Researcher: The target is the PDZ domain-containing protein from an unclassified Bradyrhizobium, and the binder is a nanobody, each numbered sequentially along its chain.

Target sequence: MPTPGIAIVAASEAVAARLGTEGLIVVRTAPGSPAERAGIRGVDLSSGTLGDVITAADGKLVRRLSDLTDRIEQIGIGKPVRLSLRCEGGARDADVDIGRAH

Starting nanobody sequence: EVQLQESGGGLVQAGGSLRLSCAASGRTFNLFVMGWFRQAPGKEREFVAEILLDDGITYYADSVKGRFTISRDNAKNTVYLQMNSLKPEDTAVYYCAAIKIGRNPSSYWGQGTQVTVSS

The predicted pose of the binder on its target:
């Protein structure tokens, strides 16, 4: 499901549960989106890599899509949200501008 | 551990249709995404379409959007690529690919099936 405001597609809660991952698995970012510009990566079938996992937004735990979208709605268009990301090899933060859904 | 077998390729006239199948076998429990790539002679392999097996969300390359449809049958561990309005530039070997989720994610590839579109 695309996430309004930053334009990602996340895996379902069922997939996250099967993986045992606490967080929101990014599958794709929309081309030209704030998420893509911030360097957030989705699943890459060709290389066999899973995408980034969003674990927090502005320090608040993200376990499901609604956790993220609720936070994005609270922050509002024109401001950044700081996402905590986990990938193979480590963790990082990214500031992603919140835009209107295109 | 996961084997992918494509089928359905062949020769078709421009404007025609063809349906490819990719059956997954082996340890398929944690398959997450399946999709299609293609490679024409002298060109790099390119993305065609993919589908998330859990919720059915799809993505397409711009060159095939509106003409090709990817779909799934989870009971058979199979994905399909319905190719309509085929053009000579769709001529390629079509490869099925899949990624599993788990502790060590891996991608798997089929052997490819030839699609030839004649003018």
């Amino acid at each position: 499901m695309p996430t309004p405001g930053i334009a990602i597609v996340a895996a379902s809660e069922a997939v996250a549960a099967r993986l045992g991952t606490e967080g929101l698995i990014v599958v794709r970012t929309a081309p030209g989106s704030p998420a893509e510009r911030a360097g957030i990566r989705g699943v890459d079938l060709s290389s066999g890599t899973l995408g980034d996992v969003i674990t927090a937004a502005d320090g608040k735990l993200v376990r499901r899509l609604s956790d993220l979208t609720d936070r994005i709605e609270q922050i509002g268009i024109g401001k950044p949200v700081r996402l905590s990301l986990r990938c193979e090899g480590g963790a990082r933060d990214a500031d992603v501008d919140i835009g209107r859904a295109h | 551990e996961v084997q992918l077998q494509e089928s359905g390729g062949g020769l078709v006239q421009a404007g025609g249709s063809l349906r490819l199948s990719c059956a997954a076998s082996g340890r398929t429990f944690n398959l997450f995404v399946m999709g299609w790539f293609r490679q024409a002679p002298g060109k790099e392999r390119e993305f065609v379409a993919e589908i998330l097996l859990d919720d059915g969300i799809t993505y397409y390359a711009d060159s095939v959007k509106g003409r090709f449809t990817i779909s799934r049958d989870n009971a058979k561990n199979t994905v399909y690529l319905q190719m309509n309005s085929l053009k000579p530039e769709d001529t390629a070997v079509y490869y099925c690919a899949a990624i599993k989720i788990g502790r060590n994610p891996s991608s798997y590839w089929g052997q490819g099936t030839q699609v030839t579109v004649s003018s």

The structures and the effects described here are all computed by prediction models, not measured, and may not reflect real binding.

The first step makes three replacements in the nanobody: D to L at position 55 in CDR2, and N to G at 104 and P to L at 105 in CDR3. What do the old residues touch, and what follows?

Modeller: D55 and N104 have no lasting contact with the target, while P105 packs against the target's L50. Together the replacements are expected to enhance affinity, so all three are carried forward. L55 now reaches the target's M1, and L105 covers L19, G48, T49 and L50. The likely reason is that leucine offers more greasy surface to a largely nonpolar patch, though the three effects can't be separated.

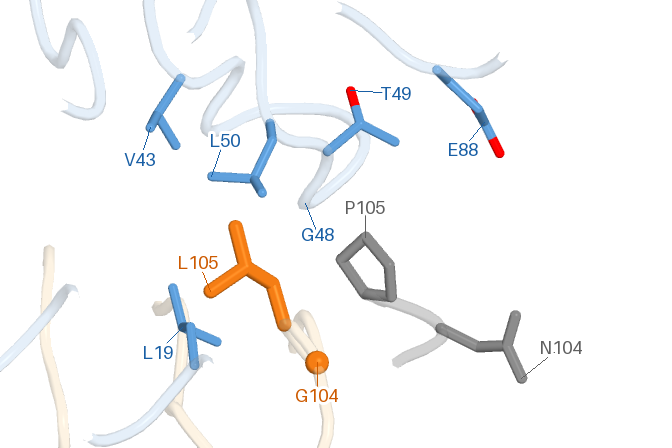
Nanobody replacements P to L at position 105 and N to G at 104 (old side chains gray, new ones orange), with target residues L19, V43, G48, T49, L50 and E88 in blue. Each close-up shows one of several predicted models, with close polar atoms joined by dashes; the text goes by what most predictions agree on, which may be fewer bonds.

Researcher: Next, L to W at position 55 and L to G at 105. Those are the two leucines just introduced, one on M1 and the other on L19, G48, T49 and L50.

Modeller: This pair is expected to hurt badly, and the parent sequence stays as it was. The model can't settle on a way for this variant to sit on the target, so there are no new contacts to interpret. Glycine at 105 has no side chain to cover the patch, which may contribute, but the step doesn't show which replacement matters more.

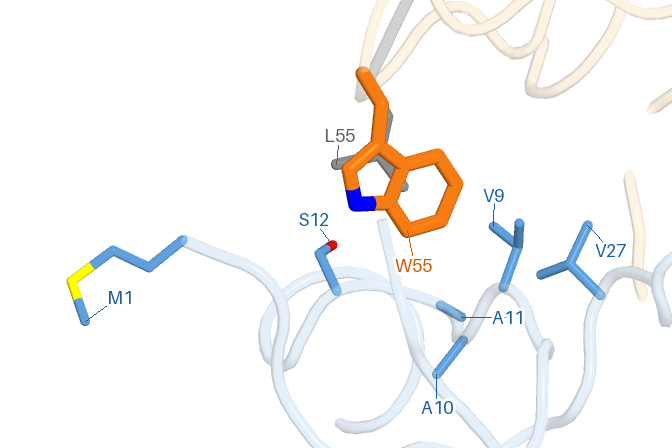
L to W at position 55 of the nanobody, with target residues M1, V9, A10, A11, S12 and V27.

Researcher: Now N to Y at position 30 in CDR1 and I to K at 101 in CDR3. What is there before the change?

Modeller: N30 hydrogen-bonds to the target's R18 and packs against it; I101 sits on V15 and L19. A large loss in affinity is predicted, and neither replacement is kept. Y30 still lies against R18 but without the hydrogen bond, and K101 keeps only L19. A charged lysine is probably a poor match for nonpolar V15 and L19, with the positive R18 nearby.

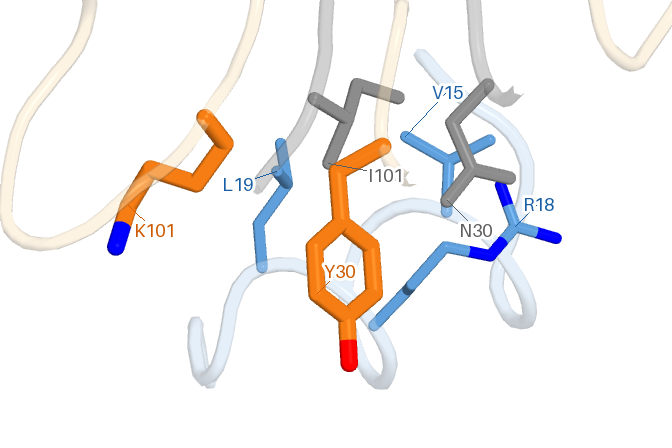
I to K at position 101 and N to Y at 30 of the nanobody, with target residues V15, R18 and L19.

Researcher: What about F to L at position 32 in CDR1, with Y to D at 59 in CDR2?

Modeller: In the parent sequence, F32 packs on the target's V15 and V43, and Y59 on R28. The combination is expected to reduce affinity sharply, so it is dropped. L32 only grazes V15 and V43. D59 does form a salt bridge with R28, yet that doesn't rescue the design. Perhaps the smaller, non-aromatic leucine fills the valine patch less well.

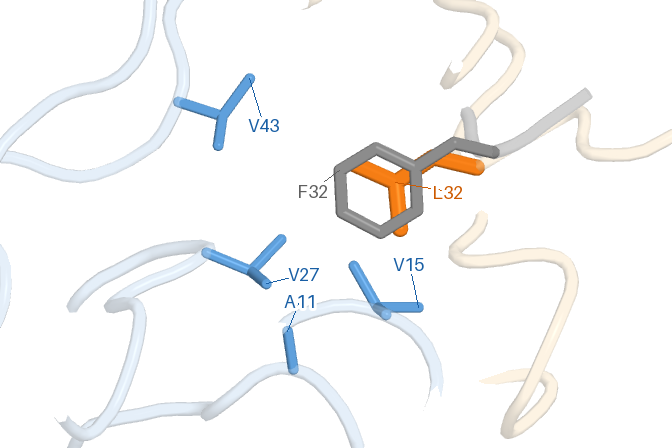
F to L at position 32 of the nanobody, with target residues A11, V15, V27 and V43.

Researcher: The next step has three replacements: D to T at position 54, Y to R at 59, and L to F at 105.

Modeller: D54 hydrogen-bonds to the target's S12, Y59 packs on R28, and L105 covers L19, G48, T49 and L50. Here the prediction is a plain loss, and the parent sequence is unchanged. T54 makes no lasting contact, R59 still lies against R28, and F105 gives up L19. One plausible cost is placing a positive arginine beside the target's positive R28, but the trio leaves the blame shared.

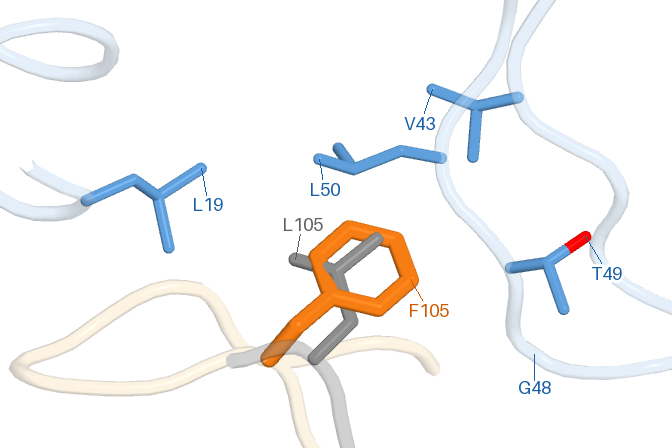
L to F at position 105 of the nanobody, with target residues L19, V43, G48, T49 and L50.

Researcher: Consider V to I at position 33 in CDR1 and I to V at 101 in CDR3. V33 touches the target's L45, and I101 touches V15 and L19.

Modeller: This step is expected to help, and both replacements join the parent sequence. I33 reaches V43 as well as L45, while V101 keeps V15 and L19 and adds R18. The extra carbon of isoleucine may account for the wider reach at 33, although the step doesn't isolate either change.

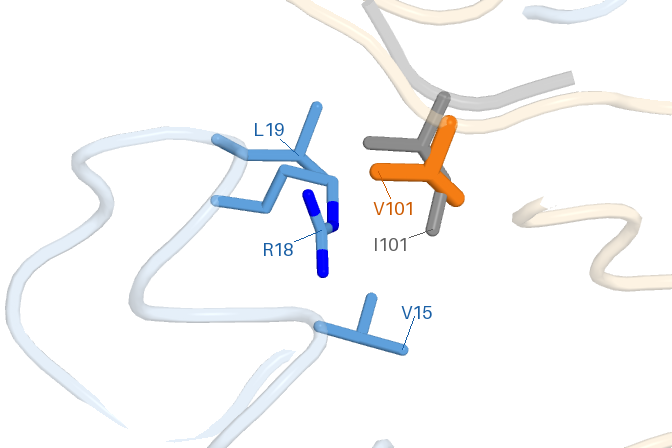
I to V at position 101 of the nanobody, with target residues V15, R18 and L19.

Researcher: Then F to N at position 32, with G to D at 104?

Modeller: F32 now packs on the target's V15 and V27, and G104 merely grazes L19. The pair is expected to reduce affinity, by a clear but not extreme margin, and is left out. N32 has only a faint contact with V15, and D104 does no more than G104 did. Polar asparagine is likely a weak partner for valines.

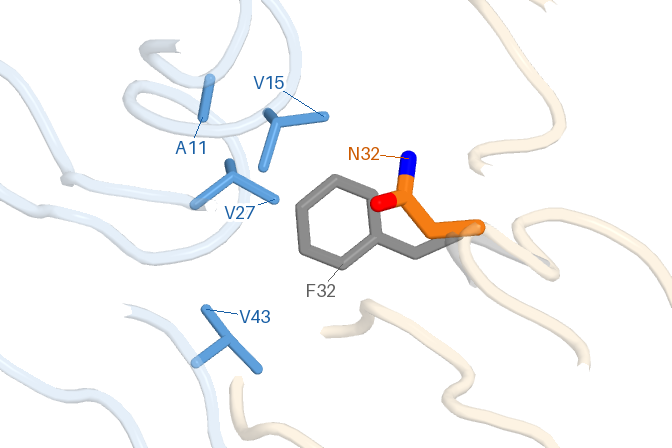
F to N at position 32 of the nanobody, with target residues A11, V15, V27 and V43.

Researcher: In CDR3, try A to Y at position 97 and L to V at 105.

Modeller: Before the change, A97 packs on the target's L45, and L105 on L19, G48, T49 and L50. A large predicted loss follows, and the parent sequence stands. Y97 still meets L45, but I33 beside it loses both V43 and L45, and V105 lets go of T49. The bulk of tyrosine may be pushing I33 away.

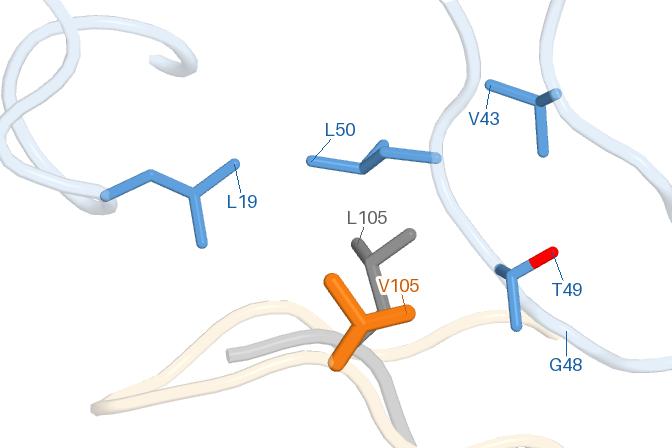
L to V at position 105 of the nanobody, with target residues L19, V43, G48, T49 and L50.

Researcher: Position 59 again, Y to R, this time with S to Y at 107 in CDR3. Y59 rests on R28, and S107 has slight contact with S47 and G48.

Modeller: Affinity is expected to fall steeply, so neither replacement is adopted. Y107 does pack more firmly on the target's S47 and G48. R59, however, sits close to R28, and two positive charges should repel. That is the likelier problem, though Y107 isn't cleared by this step.

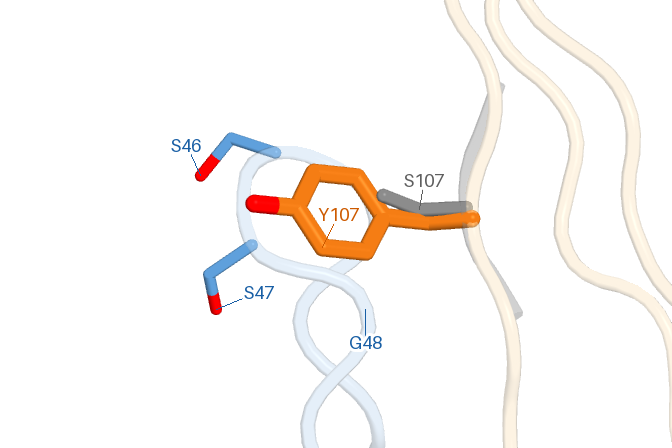
S to Y at position 107 of the nanobody, with target residues S46, S47 and G48.

Researcher: How about L to I at position 52 in CDR2 and I to L at 99 in CDR3?

Modeller: L52 packs on the target's V27, and I99 on L45 and G48. The exchange brings a predicted gain, and both replacements are carried forward. I52 and L99 keep exactly those contacts. Elsewhere F32 picks up V43 while V101 loses V15, so the contacts don't really explain the improvement.

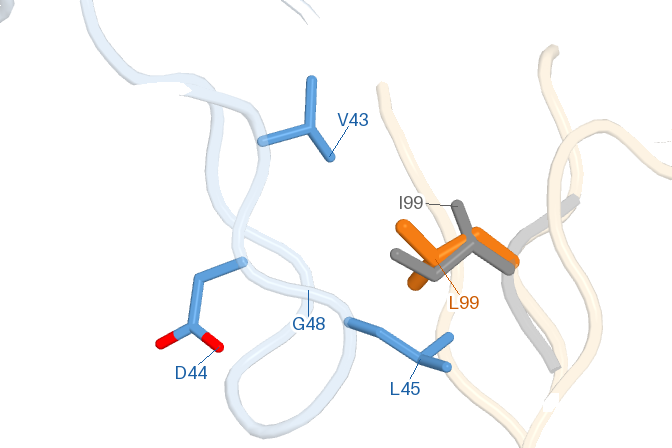
I to L at position 99 of the nanobody, with target residues V43, D44, L45 and G48.

Researcher: Three more: I to W at position 33, G to F at 35, both in CDR1, and L to M at 99.

Modeller: I33 touches the target's V43 and L45, G35 only brushes L45, and L99 packs on L45 and G48. The trio is expected to hurt severely and is discarded. The new side chains make plenty of contact: W33 with V27 and V43, F35 with L45, M99 with V43, L45 and G48. But F32 loses V27 and V43, perhaps because the added bulk crowds it out.

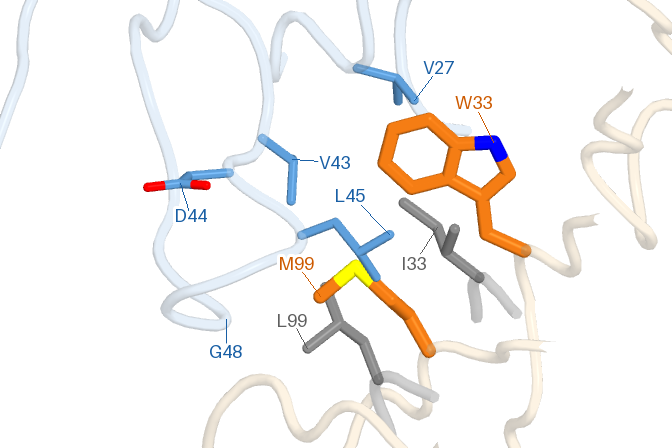
L to M at position 99 and I to W at 33 of the nanobody, with target residues V27, V43, D44, L45 and G48.

Researcher: F to V at position 32 and Y to D at 59?

Modeller: F32 packs on the target's V15, V27 and V43, and Y59 on R28. Another large loss is predicted, and the parent sequence remains. V32 holds no lasting contact, and D59 now only skims P31, without the salt bridge to R28 seen for aspartate earlier. Valine is probably too small to replace the phenylalanine.

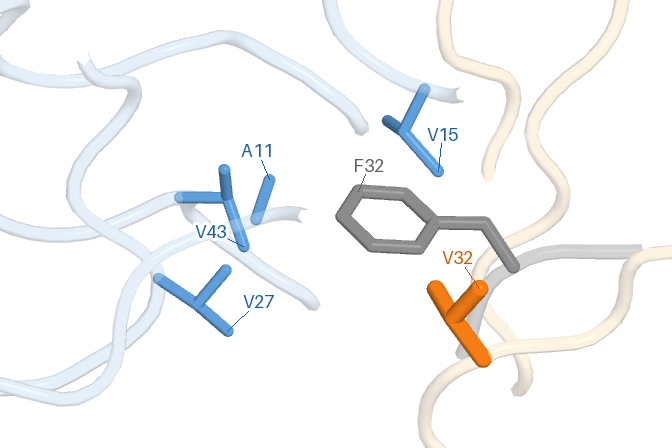
F to V at position 32 of the nanobody, with target residues A11, V15, V27 and V43.

Researcher: Next, N to G at position 30, I to L at 33 and L to I at 99. N30 has its hydrogen bond and packing with R18, I33 has V43 and L45, and L99 has L45 and G48.

Modeller: Affinity is expected to stay about the same, so the parent sequence is kept. G30 scarcely meets the target's R18, but F29 packs there instead. L33 and I99 keep the contacts of the residues they replace, as might be expected of side chains equal in size and greasiness.

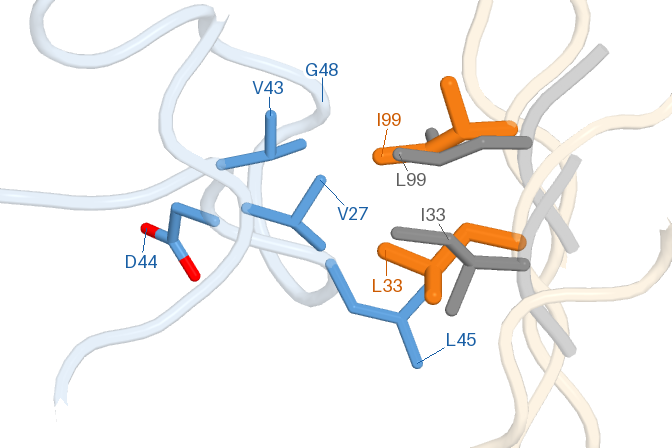
L to I at position 99 and I to L at 33 of the nanobody, with target residues V27, V43, D44, L45 and G48.

Researcher: D to A at position 54, with L to Y at 105?

Modeller: D54 hydrogen-bonds to the target's S12; L105 covers L19, G48, T49 and L50. The pair is expected to reduce affinity by a wide margin and is rejected. Y105 keeps all four contacts and even adds V43, so lost contact at 105 is not the explanation. A54 can't hydrogen-bond through its side chain, which may be part of the cost.

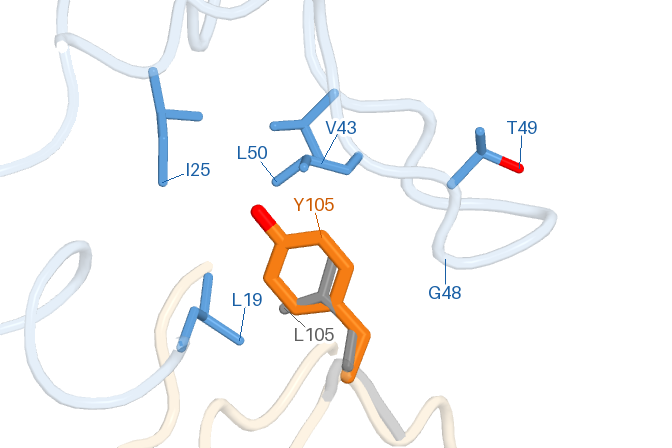
L to Y at position 105 of the nanobody, with target residues L19, I25, V43, G48, T49 and L50.

Researcher: And I to T at position 57 in CDR2, L to Y at 99 and L to W at 105?

Modeller: I57 packs on the target's P2 and V9, L99 on L45 and G48, and L105 on its usual four residues. A heavy loss is predicted, and nothing is carried over. The model finds no dependable placement for this variant, so its contacts can't be read. Three greasy anchors change at once, and no single one can be blamed.

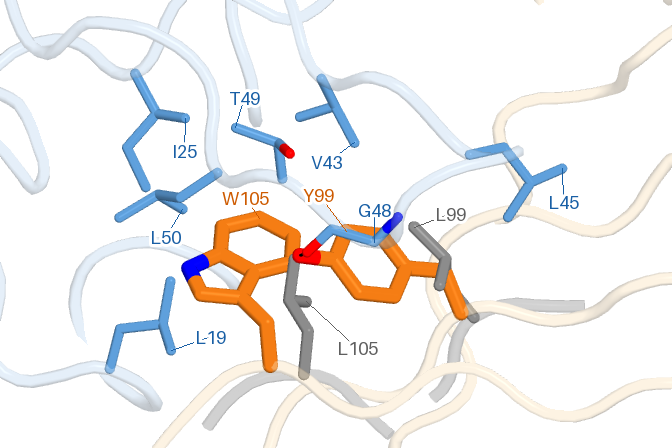
L to W at position 105 and L to Y at 99 of the nanobody, with target residues L19, I25, V43, L45, G48, T49 and L50.

Researcher: Last, two glycines: G to M at position 35 in CDR1 and at 102 in CDR3.

Modeller: G35 lightly touches the target's L45, and G102 lightly touches R18 and L19. The replacements are expected to hurt a great deal, so the parent sequence stands. M35 packs on L45 and M102 just grazes R18, while F32 loses V27 and V43 and I33 loses V43. Bulk in place of glycine may disturb those neighbours.

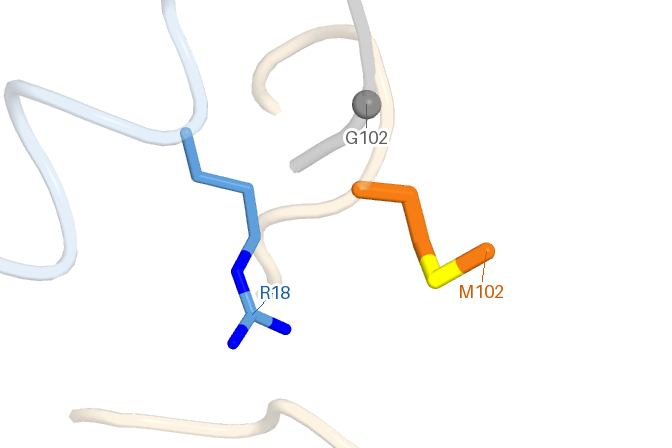
G to M at position 102 of the nanobody, with target residue R18.

Researcher: Which sequence is the overall best?

Modeller: The one left after the L52I and I99L step, written in our usual form as L to I at 52 and I to L at 99. It also carries L55, G104, L105, I33 and V101, and is expected to bind far better than the starting nanobody.

Final nanobody sequence: EVQLQESGGGLVQAGGSLRLSCAASGRTFNLFIMGWFRQAPGKEREFVAEIILDLGITYYADSVKGRFTISRDNAKNTVYLQMNSLKPEDTAVYYCAALKVGRGLSSYWGQGTQVTVSS

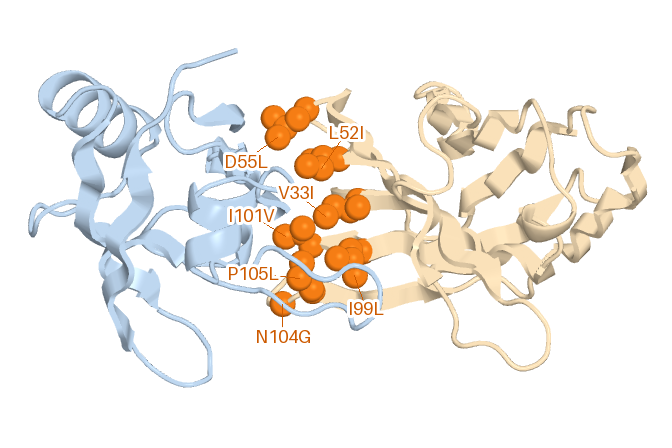
The whole final complex, with the target in pale blue, the nanobody in pale orange, and the side chains that differ from the start as orange spheres.

Researcher: What does this target want from a binder?

Modeller: The predictions favor a greasy surface of well-sized side chains, framed by a few polar contacts.

At position 32, they favor phenylalanine against the target's V15, V27 and V43; leucine, asparagine and valine all appear in losing steps. At 105, leucine suits L19, G48, T49 and L50, and neither smaller nor larger replacements do better, though each was tried in company. Positions 33 and 99 accept isoleucine or leucine near V43, L45 and G48. Position 101 favors valine or isoleucine over lysine. L55 and I57 cover M1, P2 and V9, but their evidence comes only from combined steps.

Around R28, keep Y59 and avoid arginine; aspartate fares poorly too, despite its opposite charge. E50 forms a salt bridge with R28 and was never varied. D54, bonded to S12, looks worth keeping, while N30's bond to R18 seems dispensable, since glycine there came with no overall loss.

Finally, be wary of bulk at A97, G35 and G102. New contacts there, or at 105, don't guarantee a predicted gain, especially when F32 or I33 loses its own.